# Fitting a minibinder to a mixed polar and nonpolar site on a bacterial regulator

The site on this predicted transcriptional regulator from Gammaproteobacteria poses a problem of mixed chemistry. One helix exposes methionine, isoleucine and alanine among charged residues, a strand offers both nonpolar side chains and backbone groups, and another helix presents lysines, glutamate and glutamine. A binder has to cover the greasy parts without stranding polar groups away from water.

Target sequence: MTTARIGVMPEHMIRRRMLAIAKGAYIPEPGEPKVWYASMKAASAVFSEENMNLLRIIDEKKPETVSELAELTGRAKSNLSVTLKNLEQKSLIRMVAGKGKAKKPVAMFTDVEIVISLAFERRFEALQVA

Starting binder, 82 residues: MDKEKLKKELFKLLKKLYAELPEENSKIFKKIQGEIEKALDRNDDEDSILVEVAEKMYEIFSKKGLLEQLQEFLDYFAEFRQ

Computed backbone of the complex, before any changes:
């Protein structure tokens, strides 16, 4: 079980940070959030109560198949498959090979810390990327 | 600079990125390959090429809602620079 630390800051700072890393002008500190969202609204859409509850079930019950998860949650398998695809695209889960042909979800984390930090914003605003 | 060597390394990095994505995103992969070639044509120094490639990847991943994945793979990009 791990805790995701994610950040929130204005979009232009996110872009500036990413370009500075690509240029080799910035090396993230250990523990610094790797993933940043442009607003609390954007972050809350990803870390919704529904999504966090699903991650909790996946981590606690460790279903071996999507069908098993559908039974555990009372959700239609087809709707759940769409949700799991979206969660994997957002890096909340990984779909890994199980036995034979089946894939199973694995939660990447169950806890989230959201960082809003003037110190990080000042650091990223000062980065030179041109 | 050896642009063919840099091109091969950038394609290798791009393959690592797509191995970590769920669902096949072949159109994104091919689009970024094209942007790498354009950046190599437009620029003569490594830093300028890498910045242009990163800017185009940001634009593409942002439009596709995949910036989280791009941000998580920045370590691979930084490792390439090391």

All structures here are computed, and every change in binding reflects how a model rates the predicted interface, with nothing measured. Each design is built on the current lead, the best so far, and compared with it.

## The Met18 helix and the neighboring strand

The first design changes the binder's leucine 50 to valine, tyrosine 58 to phenylalanine and glutamate 68 to leucine. Predicted affinity falls. Phe58 still lies against the target's Glu11, Arg15 and Met18 but lacks the hydroxyl that hydrogen bonds to Glu11. The binder also shifts, and its Gln71 and Glu72 lose hydrogen bonds to the target's Trp36 backbone and Ser91, so no single mutation can be blamed.

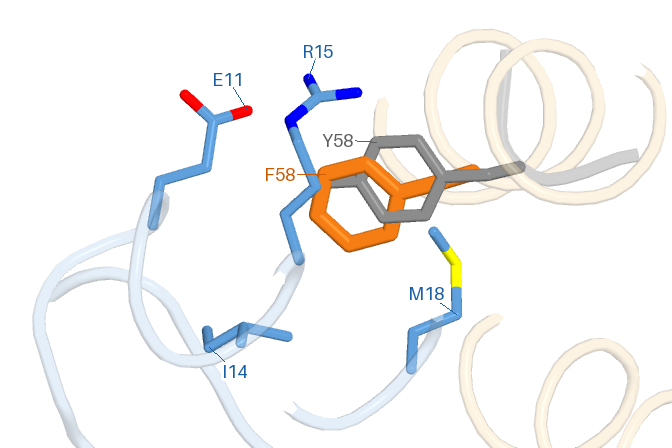
Tyrosine 58 to phenylalanine beside Glu11, Ile14, Arg15 and Met18, with the old side chain gray, the new one orange and target residues blue. Each close-up shows one of several predicted models, with close polar atoms joined by dashes; the description keeps to bonds found in a majority of the models.

Changing glutamate 68 to aspartate, glutamate 72 to methionine and phenylalanine 77 to tryptophan is predicted to boost binding. The shorter Asp68 forms a salt bridge with the target's Lys90. Met72 gives up the bond to Ser91 but stays against Val35, a suitably nonpolar partner, and Trp77 adds a hydrogen bond to the target backbone at Ala22. Any of these may contribute, and all carry forward in the current lead.

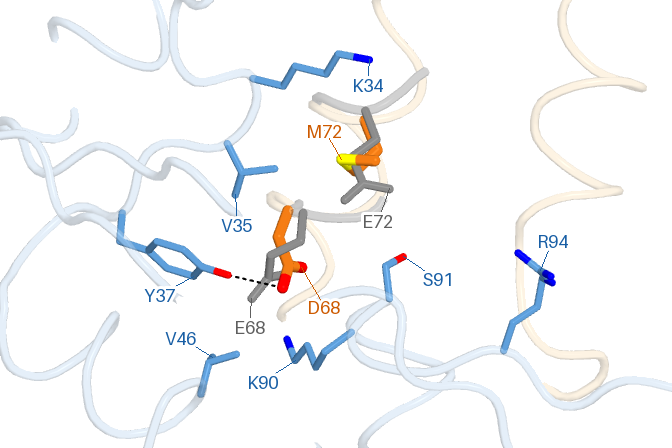
Glutamate 68 to aspartate and glutamate 72 to methionine, near target residues including Val35, Tyr37, Lys90 and Ser91.

With glutamate 24 to tryptophan, valine 51 to glutamate and arginine 81 to proline, the design comes out behind in the prediction. Glu51 gains a salt bridge to the target's Lys23, but Pro81 cannot replace arginine's hydrogen bonds to the backbone of Ala22 and Lys23, which may be the greater cost. Position 24 makes no lasting contact before or after.

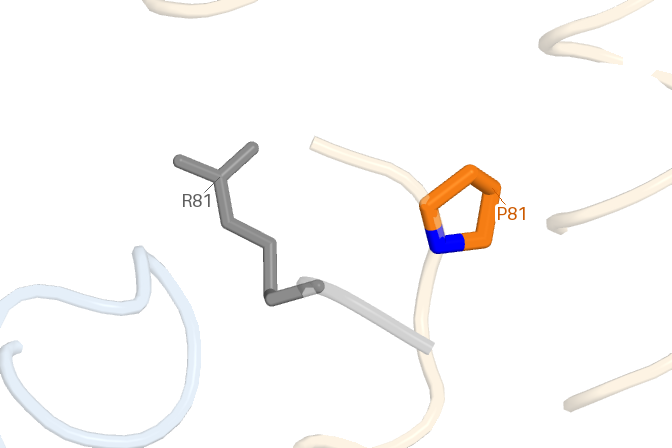
Arginine 81 to proline, with the old binder overlaid on the new pose and no target residue close enough to draw.

Predicted affinity falls sharply for glutamate 55 to phenylalanine, serine 62 to asparagine and arginine 81 to alanine. The model finds no reliable placement for this binder, so its new contacts are unknown. The mutations remove the acid that paired with the target's Arg15 and, again, the arginine that reached the backbone near Lys23.

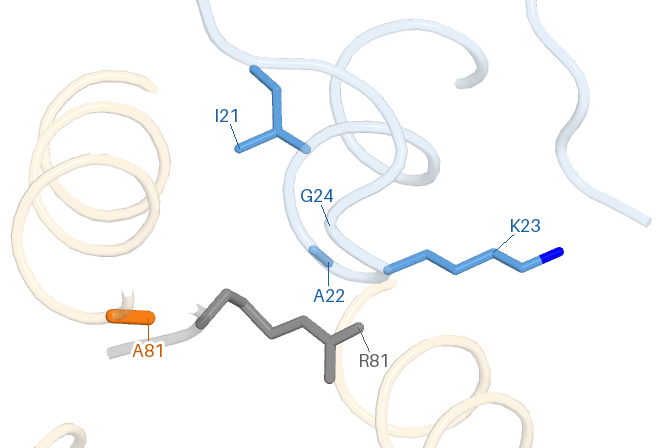
Arginine 81 to alanine, near the target's Ile21, Ala22, Lys23 and Gly24.

Glutamate 24 to aspartate, together with leucine 67 to tyrosine, is predicted to be strongly deleterious. The binding geometry is again uncertain. Leu67 only grazed the target's Met18 and Glu24 had no stable partner, so the old contacts do not explain the result.

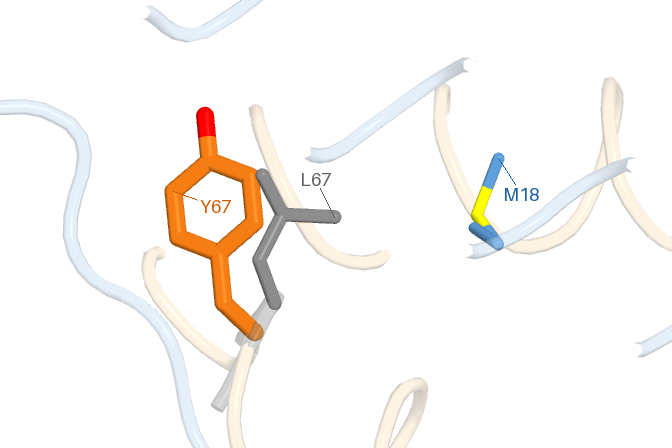
Leucine 67 to tyrosine, beside the target's Met18.

Mutating glutamine 71 to arginine and leucine 74 to arginine is expected to reduce affinity greatly, with no trustworthy bound arrangement. Both original residues rested on the target's Met18, and Gln71 also hydrogen bonded to the Trp36 backbone. Long, positively charged side chains probably suit this largely nonpolar patch poorly.

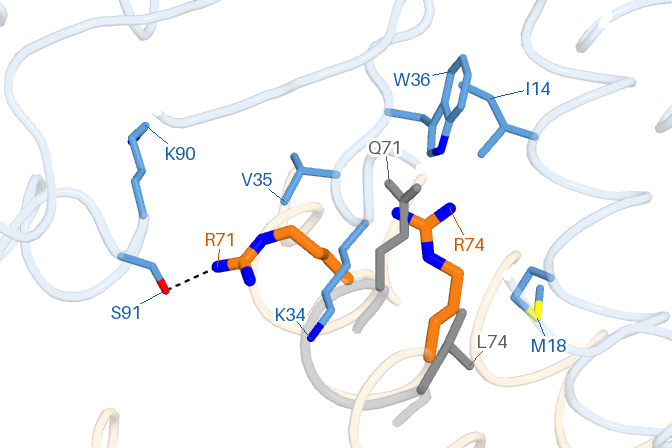
Glutamine 71 to arginine and leucine 74 to arginine, among target residues including Ile14, Met18, Val35 and Trp36.

For leucine 50 to isoleucine and leucine 70 to alanine, predicted affinity rises. The branched Ile50 settles onto the target's Ala22, which leucine hardly reached, while Ala70 draws back from Met18. The binder's Val51 now also meets Ala22 and its Gln71 meets Ile14, although Trp77 loses its hydrogen bond. A smaller residue at 70 may let the helices seat differently. This design becomes the current lead.

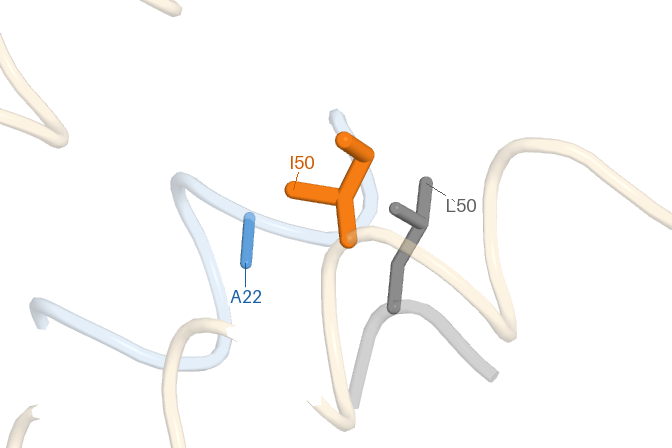
Leucine 50 to isoleucine, next to the target's Ala22.

A design with glutamate 55 to arginine, leucine 66 to tyrosine and leucine 74 to alanine comes out far behind in the prediction. Tyr66 stays on the target's Gln89 and Ala74 still touches Met18 and Ala22, though alanine has less surface to bury. Arg55 brings positive charge near the target's Arg15. Elsewhere the binder's Glu24, by now paired with the target's Lys85, loses that salt bridge.

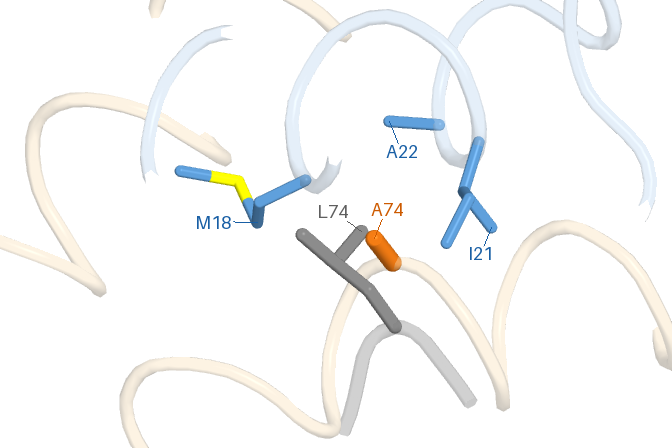
Leucine 74 to alanine, facing the target's Met18, Ile21 and Ala22.

Glutamate 20 to lysine with glutamine 71 to isoleucine is predicted to diminish binding severely. Lys20 only brushes the target. Ile71 keeps contact with the target's Ile14, Met18 and Trp36, but loses Val35 and cannot hydrogen bond to the Trp36 backbone. Covering a strand's polar edge without offering it a partner is a plausible cost.

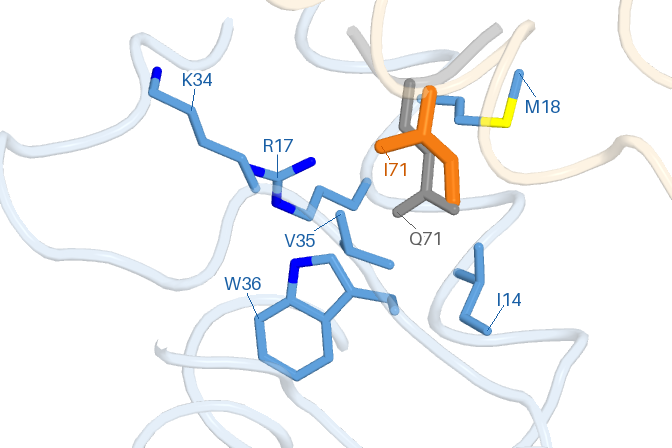
Glutamine 71 to isoleucine, near target residues including Ile14, Met18, Val35 and Trp36.

## The Lys34 loop and the flanks of the central patch

Next come leucine 66 to glycine and alanine 78 to arginine, and predicted affinity drops steeply. Gly66 has no side chain to lay on the target's Gln89 and may loosen the start of its helix. Arg78 touches the target's Ile27 where alanine touched Pro28. The binder shifts, and its Gly65 loses a backbone hydrogen bond to the target's Lys90.

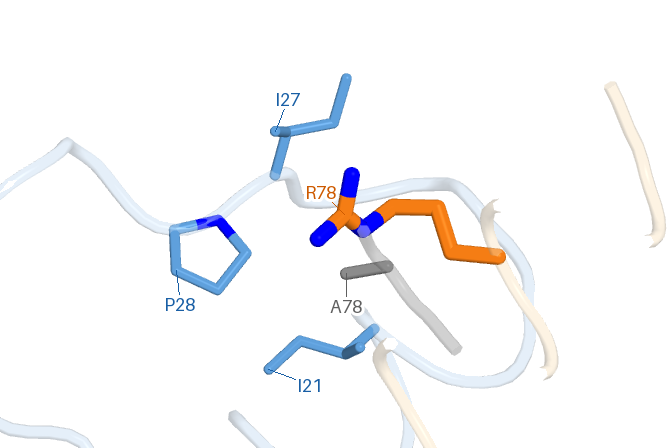
Alanine 78 to arginine, near the target's Ile21, Ile27 and Pro28.

Aspartate 47 to valine and aspartate 75 to asparagine are together expected to enhance affinity. Val47 rests against the target's Lys23, whose long hydrocarbon stem can accept a nonpolar neighbor. Asn75 exchanges a salt bridge with the target's Lys34 for a hydrogen bond to that residue's backbone, and the binder's Ala70 closes onto Met18. Both mutations are kept in the current lead, their separate effects unknown.

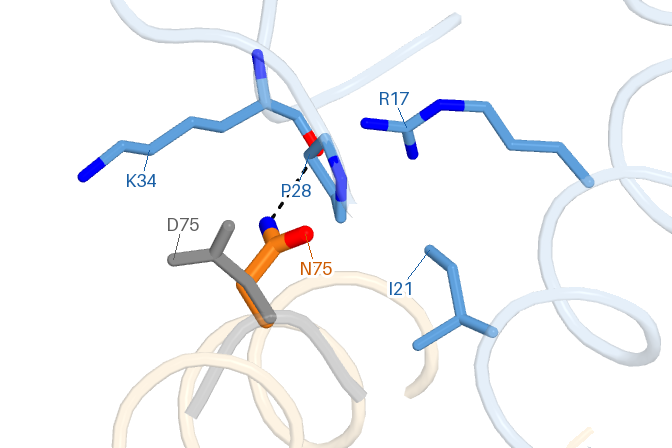
Aspartate 75 to asparagine, with the target's Arg17, Ile21, Pro28 and Lys34.

The pairing of tyrosine 58 to leucine and glutamine 71 to glutamate is predicted to be deleterious. Leu58 reaches the target's Met18 and Leu19 but leaves Glu11 and Arg15. Glu71 retains glutamine's contacts, including the bond to Trp36, though it places a charge in nonpolar surroundings. Either the lost ring or that charge could be responsible.

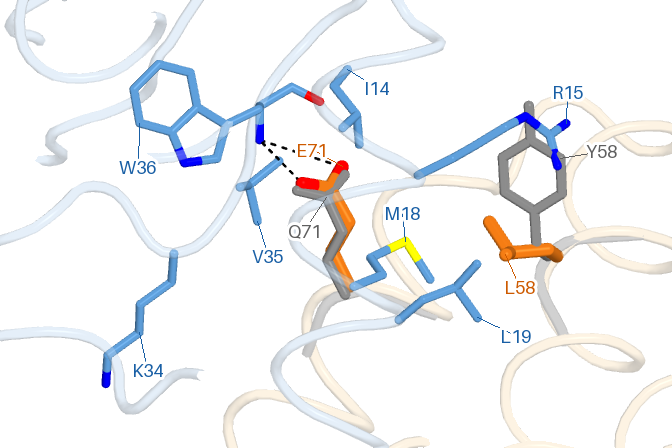
Glutamine 71 to glutamate and tyrosine 58 to leucine, near target residues including Arg15, Met18, Leu19 and Trp36.

Valine 51 to leucine, glutamate 55 to alanine and tyrosine 58 to histidine are expected to reduce affinity substantially. His58 preserves the hydrogen bond to the target's Glu11, but its smaller ring packs only against Met18. Leu51 moves from Lys23 to Leu19 on the target, and Ala55 loses what little contact glutamate had. The Glu11 bond alone is apparently not enough.

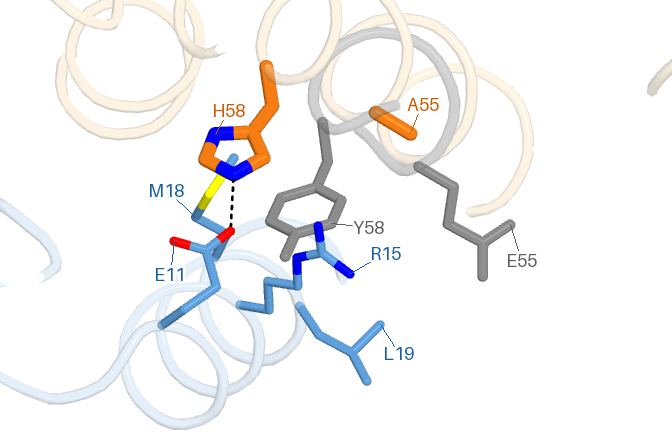
Tyrosine 58 to histidine and glutamate 55 to alanine, opposite the target's Glu11, Arg15, Met18 and Leu19.

## The Lys85 to Lys90 rim and the Met18 face

Introducing alanine 54 to tyrosine and aspartate 68 to phenylalanine puts the design well behind in the prediction. The new rings find the target's Met18 (Tyr54) and its Val35 and Ser91 (Phe68). However, the salt bridge to Lys90 disappears, as does the one from the binder's Glu24 to Lys85. The added bulk seems a poor exchange for these charge pairs.

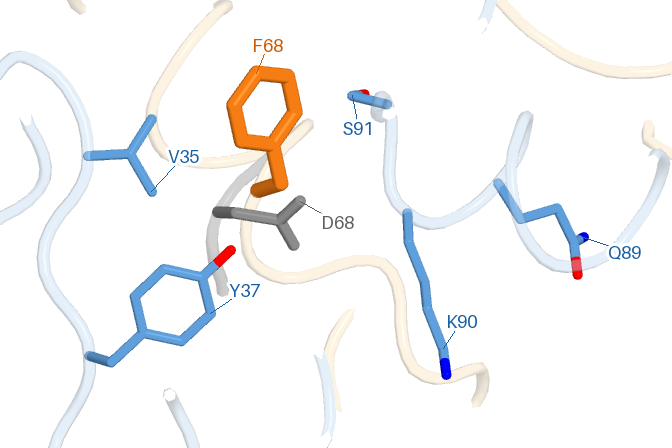
Aspartate 68 to phenylalanine, among the target's Val35, Tyr37, Gln89, Lys90 and Ser91.

Predicted affinity falls with leucine 66 to arginine and glutamate 79 to glutamine. Arg66 hydrogen bonds to the backbone of the target's Gln89 in place of leucine's packing, while neutral Gln79 drops the salt bridge to Lys34. As with the earlier substitutions at 66, the binder's Gly65 loses its bond to Lys90, suggesting that leucine helps position this turn.

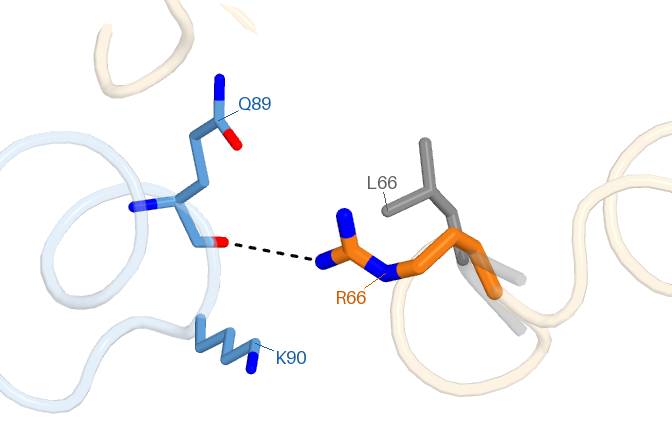
Leucine 66 to arginine, beside the target's Gln89 and Lys90.

Tyrosine 58 to phenylalanine, this time with leucine 74 to methionine, is predicted to be neutral, and the current lead stays. Phe58 loses the hydrogen bond but still covers the target's Glu11, Arg15 and Met18. Met74 keeps Met18 and Ala22 and adds Ile21, while the binder's Glu55 regains its salt bridge to Arg15. The hydroxyl looks dispensable here, although these gains could mask a cost.

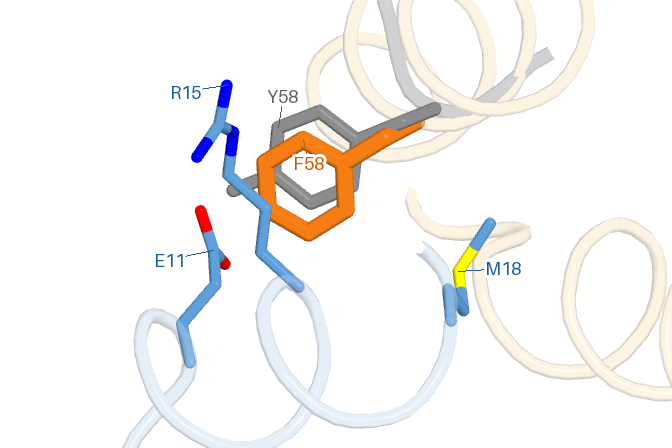
Tyrosine 58 to phenylalanine, against the target's Glu11, Arg15 and Met18.

Glutamate 20 to aspartate plus glutamate 79 to arginine is predicted to diminish binding greatly. Position 20 stays marginal, but Arg79 replaces the partner of the target's Lys34 with a like charge and makes no lasting contact. The binder's Pro22 also lifts off the target's Glu88 and Gln89, so the damage may involve both regions.

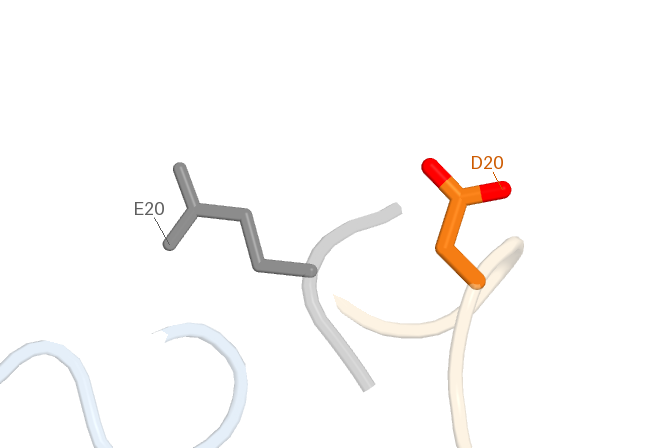
Glutamate 20 to aspartate, with the old binder superposed on the new pose and no target residue near enough to show.

The design carrying asparagine 25 to isoleucine, lysine 27 to aspartate and glutamine 69 to isoleucine comes out behind in the prediction. Asn25 and Gln69 hydrogen bonded to the target's Gln89, the latter to its backbone, whereas the isoleucines barely reach it. Position 27 stays clear of the target. The lost polar contacts are the likeliest explanation.

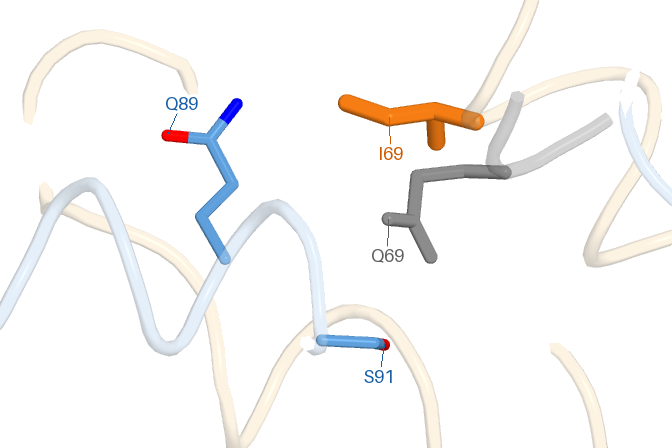
Glutamine 69 to isoleucine, near the target's Gln89 and Ser91.

## The whole interface

The best design overall carries Val47, Ile50, Asp68, Ala70, Met72, Asn75 and Trp77. Its predicted affinity is far above that of the starting binder, and its interface is modelled with confidence.

Final sequence: MDKEKLKKELFKLLKKLYAELPEENSKIFKKIQGEIEKALDRNDDEVSIIVEVAEKMYEIFSKKGLLDQAQMFLNYWAEFRQ

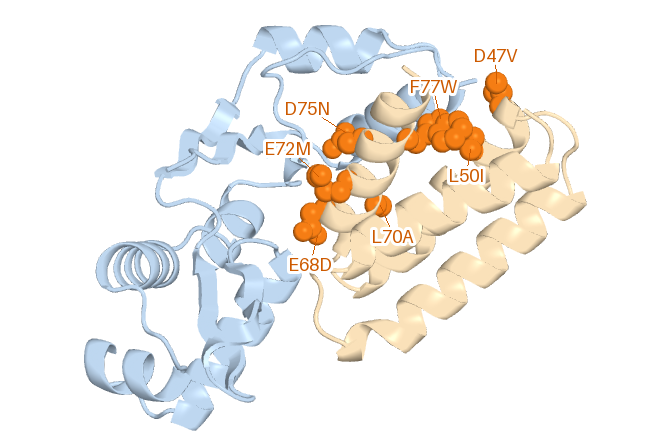
The final complex, with the target pale blue, the binder pale orange and side chains that differ from the start as orange spheres.

Because mutations came in groups, the preferences at single positions are inferences. At the center, the predictions favor uncharged cover for the target's Met18 and Ala22: an aromatic ring of tyrosine or phenylalanine size at binder position 58, leucine or methionine at 74, a small alanine at 70, and branched nonpolar residues at 47, 50 and 51 toward Ala22 and Lys23. Along the strand and its loop, they favor neutral amides that bond to target backbone, with Gln71 at Trp36 and Asn75 at Lys34, and Met72 lying on Val35.

At the rim, they favor acids at binder positions 24, 68 and 79, facing the target's Lys85, Lys90 and Lys34. The target's Gln89 is best served by hydrogen bonds from the binder's Asn25 and Gln69 and packing from its Pro22 and Leu66. The predictions argue against charge at 71 or 74, against shrinking 58 or 74, against bulky rings at 54, 67 or 68, and against trading the rim's polar partners for nonpolar side chains.